Scientist: How does a small helical binder grip a patch of strands and loops where greasy side chains sit among polar and charged ones? The target is the Flavobacteriaceae endonuclease YncB, of the thermonuclease family.

Target sequence: MINFKSSTLLSLILLFLIGWNSYSQVLSGKVIAITDGDTFKLMTIDSIIHRIRIASIDCPEKKQAFSKRAKQFTSDAVFGKNIIVEVASTDRYGRLIAKVHYNDSLVLNEELLRNGLAWHFVKYSKDTLLQELEDHARNEKIGLWQDPSSIPPWEWRSKKKKSKKLRNNP

Starting binder, our first baseline: MRVPTDEEFEAQQRSDRRMYLRVAEKFLKEGNPEKAAQVLRLNEEGAPYSRAEHRRRKAEEAQ

Here is the predicted structure of the unmutated complex.
């Protein structure tokens, strides 16, 4: 049996727990700017401005159909409001990749999918709830799913799919 | 953005407290007590800004 002097074991347990708690896993702040449907700025109580990228989903690109609707939805949901973000990581541009909690217990990642305003980003997520929400919106032809020829933003970005232009090329 | 009235501030505080508690409950149901504790600490701090900060902003607005 390990013989610990006084509180040595307790000290090691506390350091371990403090280490876990020192991760910026959860932040709260006020949304001060909307960049697009899946990106916004959050100001925390210490007046630090964080760029937030909504995790696991991908909203239409600036010139894609439904881009302005997705931006407006996110703005109506969170702009000027206090929210909670659950940070998963930081991308190479310094954005916090996060799950966004708002309005009691709604999750913006889920609500964008439910309303047909985003794709489940399957390259980065295997979340079954998010896939079910996307499938439901698609089957019910909600939002962007009213157009059966819509393509996801990652294909739009790849330039490999430049043969077809929808309302983003008027 | 203007500084809210005391009534608007308190209403926002009640709404924020409800959100914090509901989110903490969700984390507990998911088996994530560490995130629940983080949210409860935010609730205790009056995040995103405190009553003292609200009073300070109200005082500055009156000048």
């Amino acid at each position: 049996m390990i013989n610990f002097k006084s509180s040595t074991l307790l000290s090691l347990i506390l350091l371990f727990l403090i280490g876990w708690n020192s991760y910026s896993q959860v932040l709260s702040g006020k949304v001060i700017a909307i960049t697009d449907g899946d990106t916004f700025k959050l100001m925390t109580i210490d007046s630090i401005i964080h760029r937030i990228r909504i995790a696991s989903i991908d909203c239409p690109e600036k010139k894609q159909a439904f881009s302005k609707r997705a931006k407006q939805f996110t703005s109506d949901a969170v702009f000027g409001k206090n929210i909670i973000v659950e940070v998963a990581s930081t991308d190479r541009y310094g954005r916090l990749i996060a799950k966004v909690h708002y309005n009691d217990s709604l999750v913006l990642n889920e609500e964008l999918l439910r309303n047909g305003l985003a794709w489940h980003f399957v390259k980065y997520s295997k979340d079954t709830l998010l896939q079910e929400l996307e499938d439901h919106a698609r089957n019910e032809k909600i939002g962007l799913w009213q157009d059966p020829s819509s393509i996801p933003p990652w294909e739009w970005r790849s330039k490999k799919k430049k043969s077809k232009k929808l309302r983003n090329n008027p | 953005m203007r500084v809210p009235t005391d009534e608007e501030f308190e209403a926002q505080q009640r709404s924020d407290r409800r959100m914090y508690l509901r989110v903490a409950e969700k984390f507990l149901k998911e088996g994530n007590p560490e995130k629940a504790a983080q949210v409860l600490r935010l609730n205790e701090e009056g995040a995103p800004y405190s009553r003292a900060e609200h009073r300070r902003r109200k005082a500055e607005e009156a000048q």

Colleague: It has to cover the greasy parts while leaving the polar groups with partners. All structures and outcomes here are computed, with each effect resting on how a model rates the interface, not on measurement.

Scientist: Tell me what F27Y with E30K does to affinity.

Colleague: It lowers predicted affinity sharply. Binder F27 rests against target E86, and E30 grazes target K99; the candidate has no reliable pose. Lysine may repel K99, but the added hydroxyl could also be responsible.

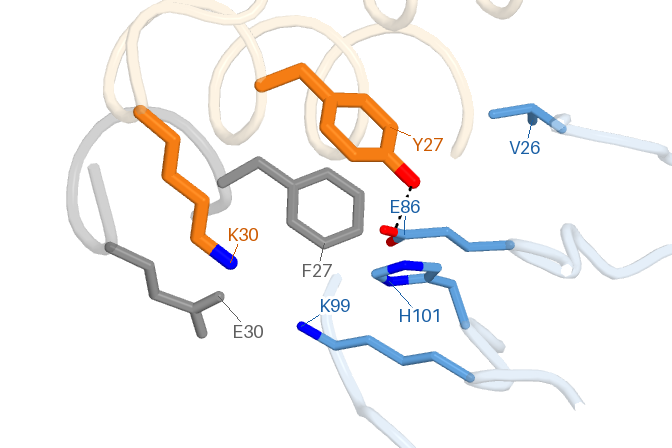
F27Y and E30K near target E86 and K99, with old side chains gray, new ones orange and target residues blue. Each close-up shows one of several predicted models, with close polar atoms joined by dashes; the text counts only contacts that most of the models share.

Scientist: After K35W, does binding go down?

Colleague: Yes, steeply, in the prediction. On the binder's second helix, K35 lies against target V26 and forms a salt bridge with E86. Tryptophan is bulky and cannot pair charges, which may be why no convincing complex emerges.

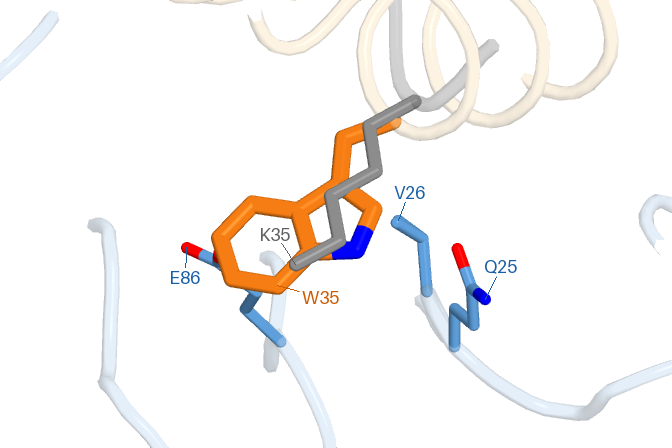
K35W beside target V26 and E86.

Scientist: Rate V23I as a change to binding.

Colleague: Harmful, the model suggests. Isoleucine on the first helix touches target I84 and H101, as valine does. However, binder M19 loses target I83 and I84, and Y20 stops packing on target S28. The extra carbon may nudge its neighbours away.

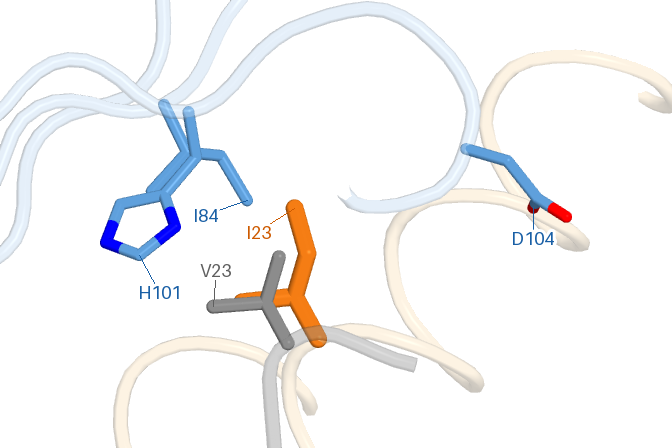
V23I beside target I84 and H101.

Scientist: What does K26M do to affinity?

Colleague: Predicted affinity falls a long way, and the pose becomes uncertain. Binder K26 only brushes target S105, V107 and E110. Losing attraction to E110 might matter, but such faint contacts don't explain so large a drop.

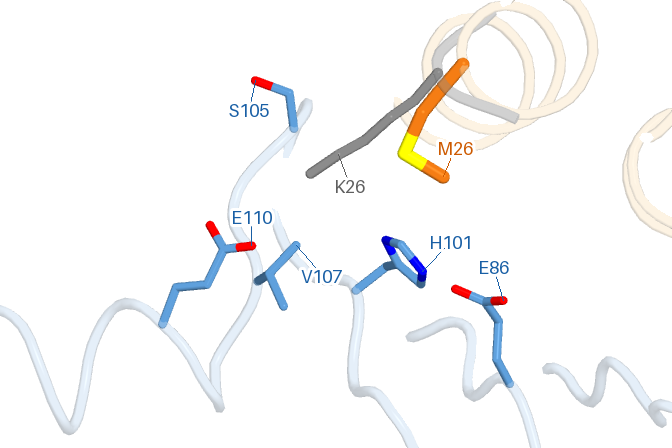
K26M near target S105, V107 and E110.

Scientist: Does binding weaken with R22G, R41Q and S50T?

Colleague: Yes, it is predicted to. Binder R22 lies against target D104; glycine loses that contact, and M19 shifts from D104 to N103. Q41 newly grazes target L15, while T50 gives up serine's faint touch on target I45. Glycine may also loosen the helix, though no swap is isolated.

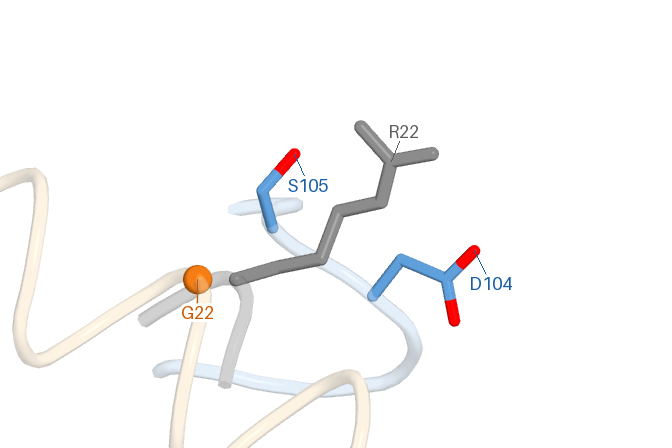
R22G near target D104 and S105.

Scientist: How would you rate M19N with E44L?

Colleague: Beneficial, by prediction, and it becomes the baseline. Binder M19 packs against target I83, I84, Y102 and D104. Asparagine keeps Y102 and hydrogen-bonds to the backbone of H101, N103, D104 and S105. Its small amide, both donor and acceptor, seems suited to that turn. Binder Q12 also reaches target K81, though V23 loses I84. Position 44 has no stable contact either way, so N19 is the likelier cause, without proof.

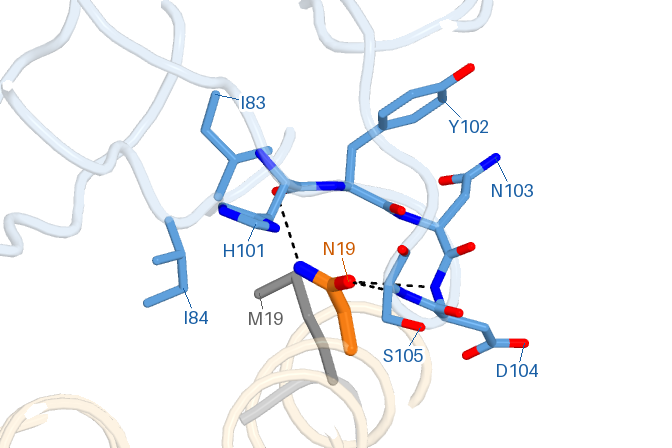
M19N beside target H101 through S105.

Scientist: Tell me the effect of G46Q on affinity.

Colleague: It raises predicted affinity, so Q46 is carried forward. Glycine scarcely reaches target I45, whereas glutamine packs against target N82 and hydrogen-bonds to it, plausibly filling a gap with a matching amide. Binder V23 regains I84 and Y49 regains I45, while P48 loses target M43 through I45.

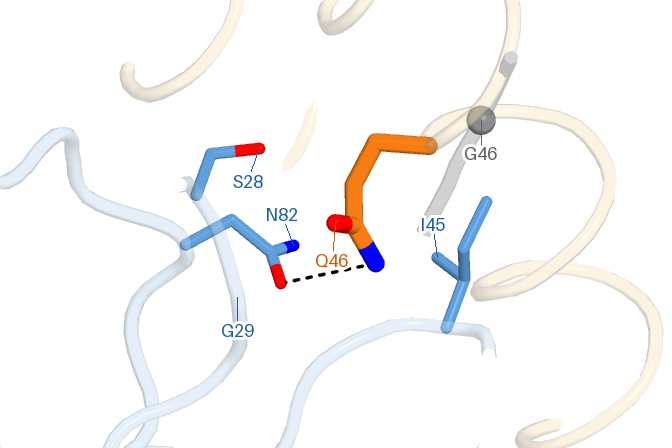
G46Q near target I45 and N82.

Scientist: With Q38F, does binding drop?

Colleague: Yes, the computed drop is large, with no dependable pose. Binder Q38 packs on target V26 and hydrogen-bonds to its backbone. A phenyl ring cannot make that bond and may crowd the strand.

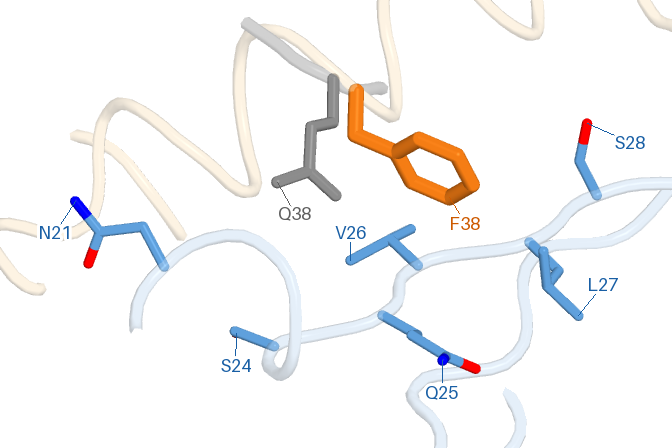
Q38F beside target Q25 and V26.

Scientist: Rate Q12L with N19E.

Colleague: Very harmful, the model predicts, leaving the placement unresolved. Binder Q12 leans on target K81, and N19 bonds to the target's turn. Glutamate is longer, lacks asparagine's donor and brings negative charge near target D104. That is a plausible cause, but leucine may contribute.

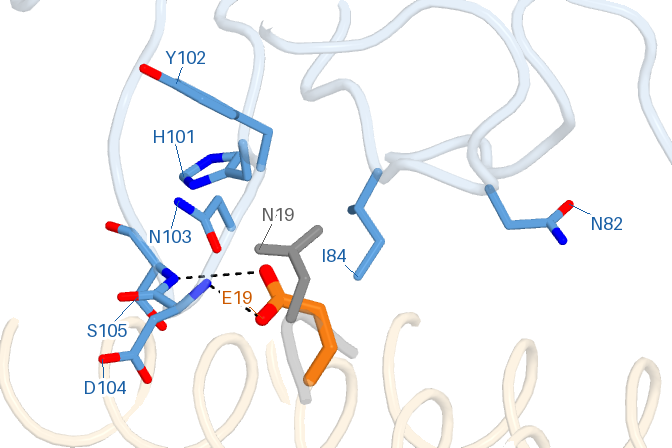
N19E beside target H101 through S105.

Scientist: What do V23Q and Y49F do to affinity?

Colleague: They lower it greatly in the prediction, and no firm pose remains. Binder V23 sits against target I84, H101 and S105, and Y49 against target I45. A longer, polar side chain may fit poorly by I84, although this candidate cannot separate the swaps.

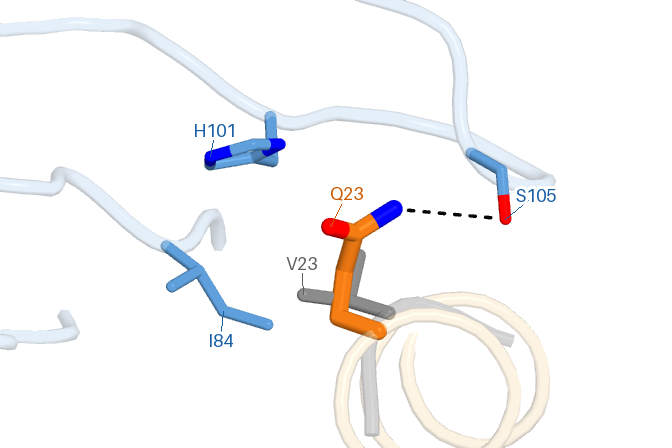
V23Q near target I84, H101 and S105.

Scientist: After N19Y, Q38N and L42Q, is binding weaker?

Colleague: Yes, far weaker as modelled, without a trustworthy pose. Tyrosine replaces the small amide at the target's turn, N38 shortens the reach toward target V26, and Q42 turns polar the leucine covering target V26, L27 and S28. Any could be responsible.

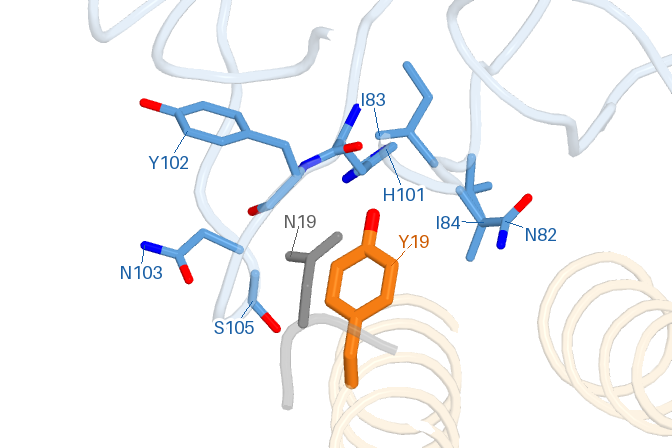
N19Y near target H101, Y102 and N103.

Scientist: Your rating for V23I, K35G and Q38E?

Colleague: Strongly harmful, by prediction; the binder finds no clear placement. V23I already fared poorly alone. Glycine removes the salt bridge to target E86, and glutamate cannot donate a hydrogen bond to the backbone of target V26. Their shares are unknown.

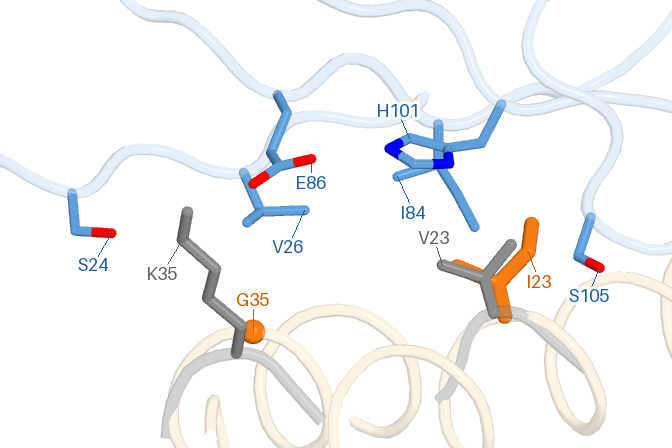
V23I and K35G near target V26, I84 and E86.

Scientist: Tell me how N19T, Y20V and R22Q affect affinity.

Colleague: Expected affinity plunges, and the pose is in doubt. Binder Y20 hydrogen-bonds to target S28 and covers N82 and I84, a span valine can hardly match. Threonine removes the amide at the turn, and glutamine the positive charge by target D104, so blame cannot be assigned.

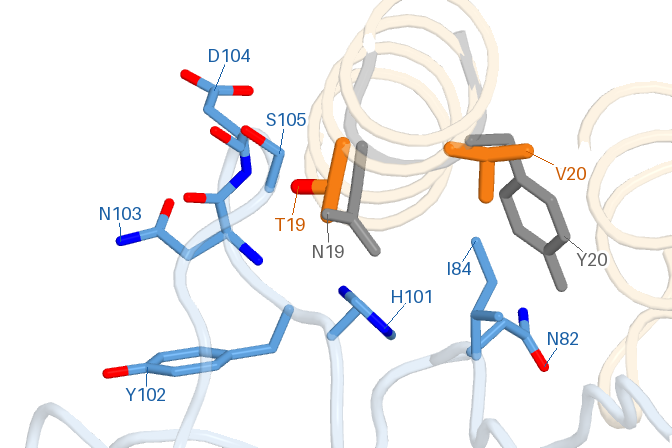
N19T and Y20V near target N82, I84 and H101.

Scientist: Does binding fall with Y20F, V23D and E53S?

Colleague: Yes, heavily, says the model, which cannot settle on a pose. Phenylalanine lacks the hydroxyl for target S28, aspartate puts charge against greasy target I84, and serine forfeits a salt bridge to target K30. Each is a possible cost.

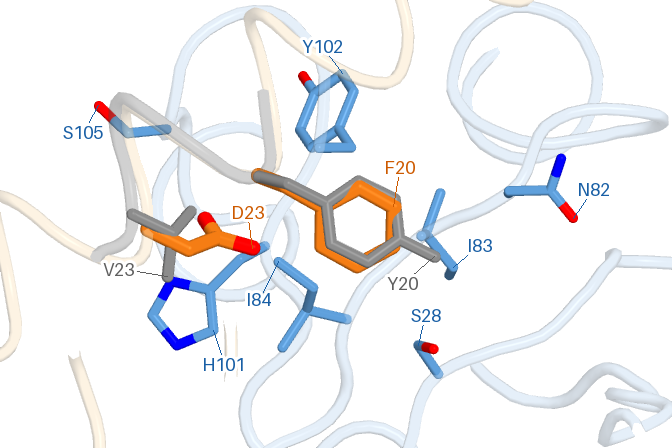
Y20F and V23D near target S28, I84 and H101.

Scientist: Rate D16N with Y49V.

Colleague: About neutral in the prediction, so the baseline stands. Binder N16 still touches target N82 but loses aspartate's hydrogen bonds, and V49 still meets target I45. Binder Y20 gains a bond to N82 and K26 one to the S105 backbone, perhaps compensating, while Q12 loses K81 and N19 its bond to N103.

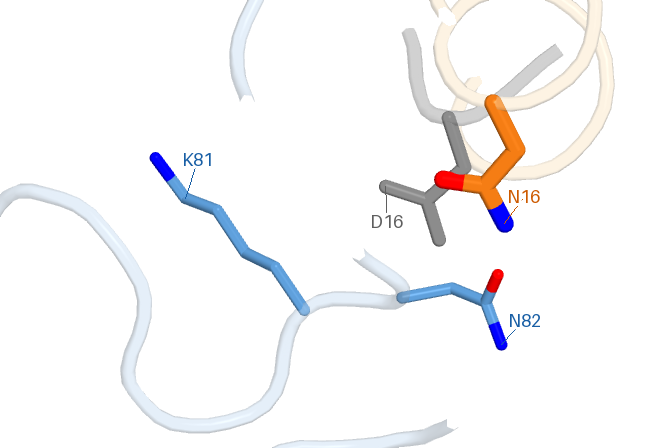
D16N beside target K81 and N82.

Scientist: What do N43L, E45D and Y49F do to affinity?

Colleague: They raise predicted affinity, and all are kept. Binder positions 45 and 49 touch target I45 before and after, and 43 has no lasting contact, so the contacts don't explain the gain. It does show that Y49F is tolerated here, pointing toward V23Q in the earlier pair.

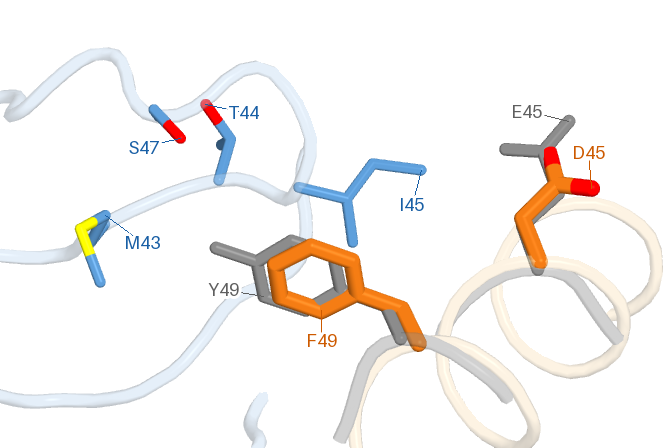
Y49F and E45D near target I45.

Scientist: Which design is best overall?

Colleague: This last candidate, carrying M19N, N43L, E44L, E45D, G46Q and Y49F. It has a confidently modelled interface and is predicted to bind far better than the start.

Final binder: MRVPTDEEFEAQQRSDRRNYLRVAEKFLKEGNPEKAAQVLRLLLDQAPFSRAEHRRRKAEEAQ

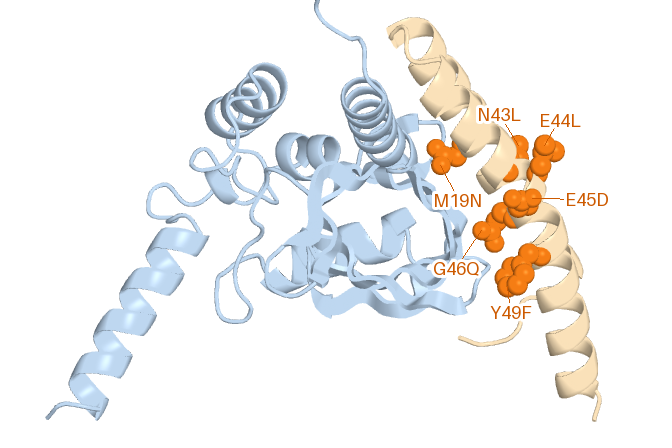
The final complex, target pale blue and binder pale orange, with side chains that differ from the start as orange spheres.

Scientist: So what does this target want?

Colleague: The predictions favor well-sized polar groups around a compact greasy contact. On the binder's first helix, that means asparagine at 19 for the backbone of target H101 through S105, tyrosine at 20 for S28 and I84, valine at 23 against I84, and arginines at 18 and 22 by D104. On the second, it means lysine at 35 for target E86, glutamine at 38 and leucine at 42 over V26, and glutamine at 46 for N82. Binder position 49 accepts several hydrophobic side chains against target I45.

Single swaps argue against aromatic bulk at binder 35 or 38, isoleucine at 23 and methionine in place of K26. Combined swaps suggest, less firmly, avoiding polar side chains at 23 and replacements for N19 or Y20.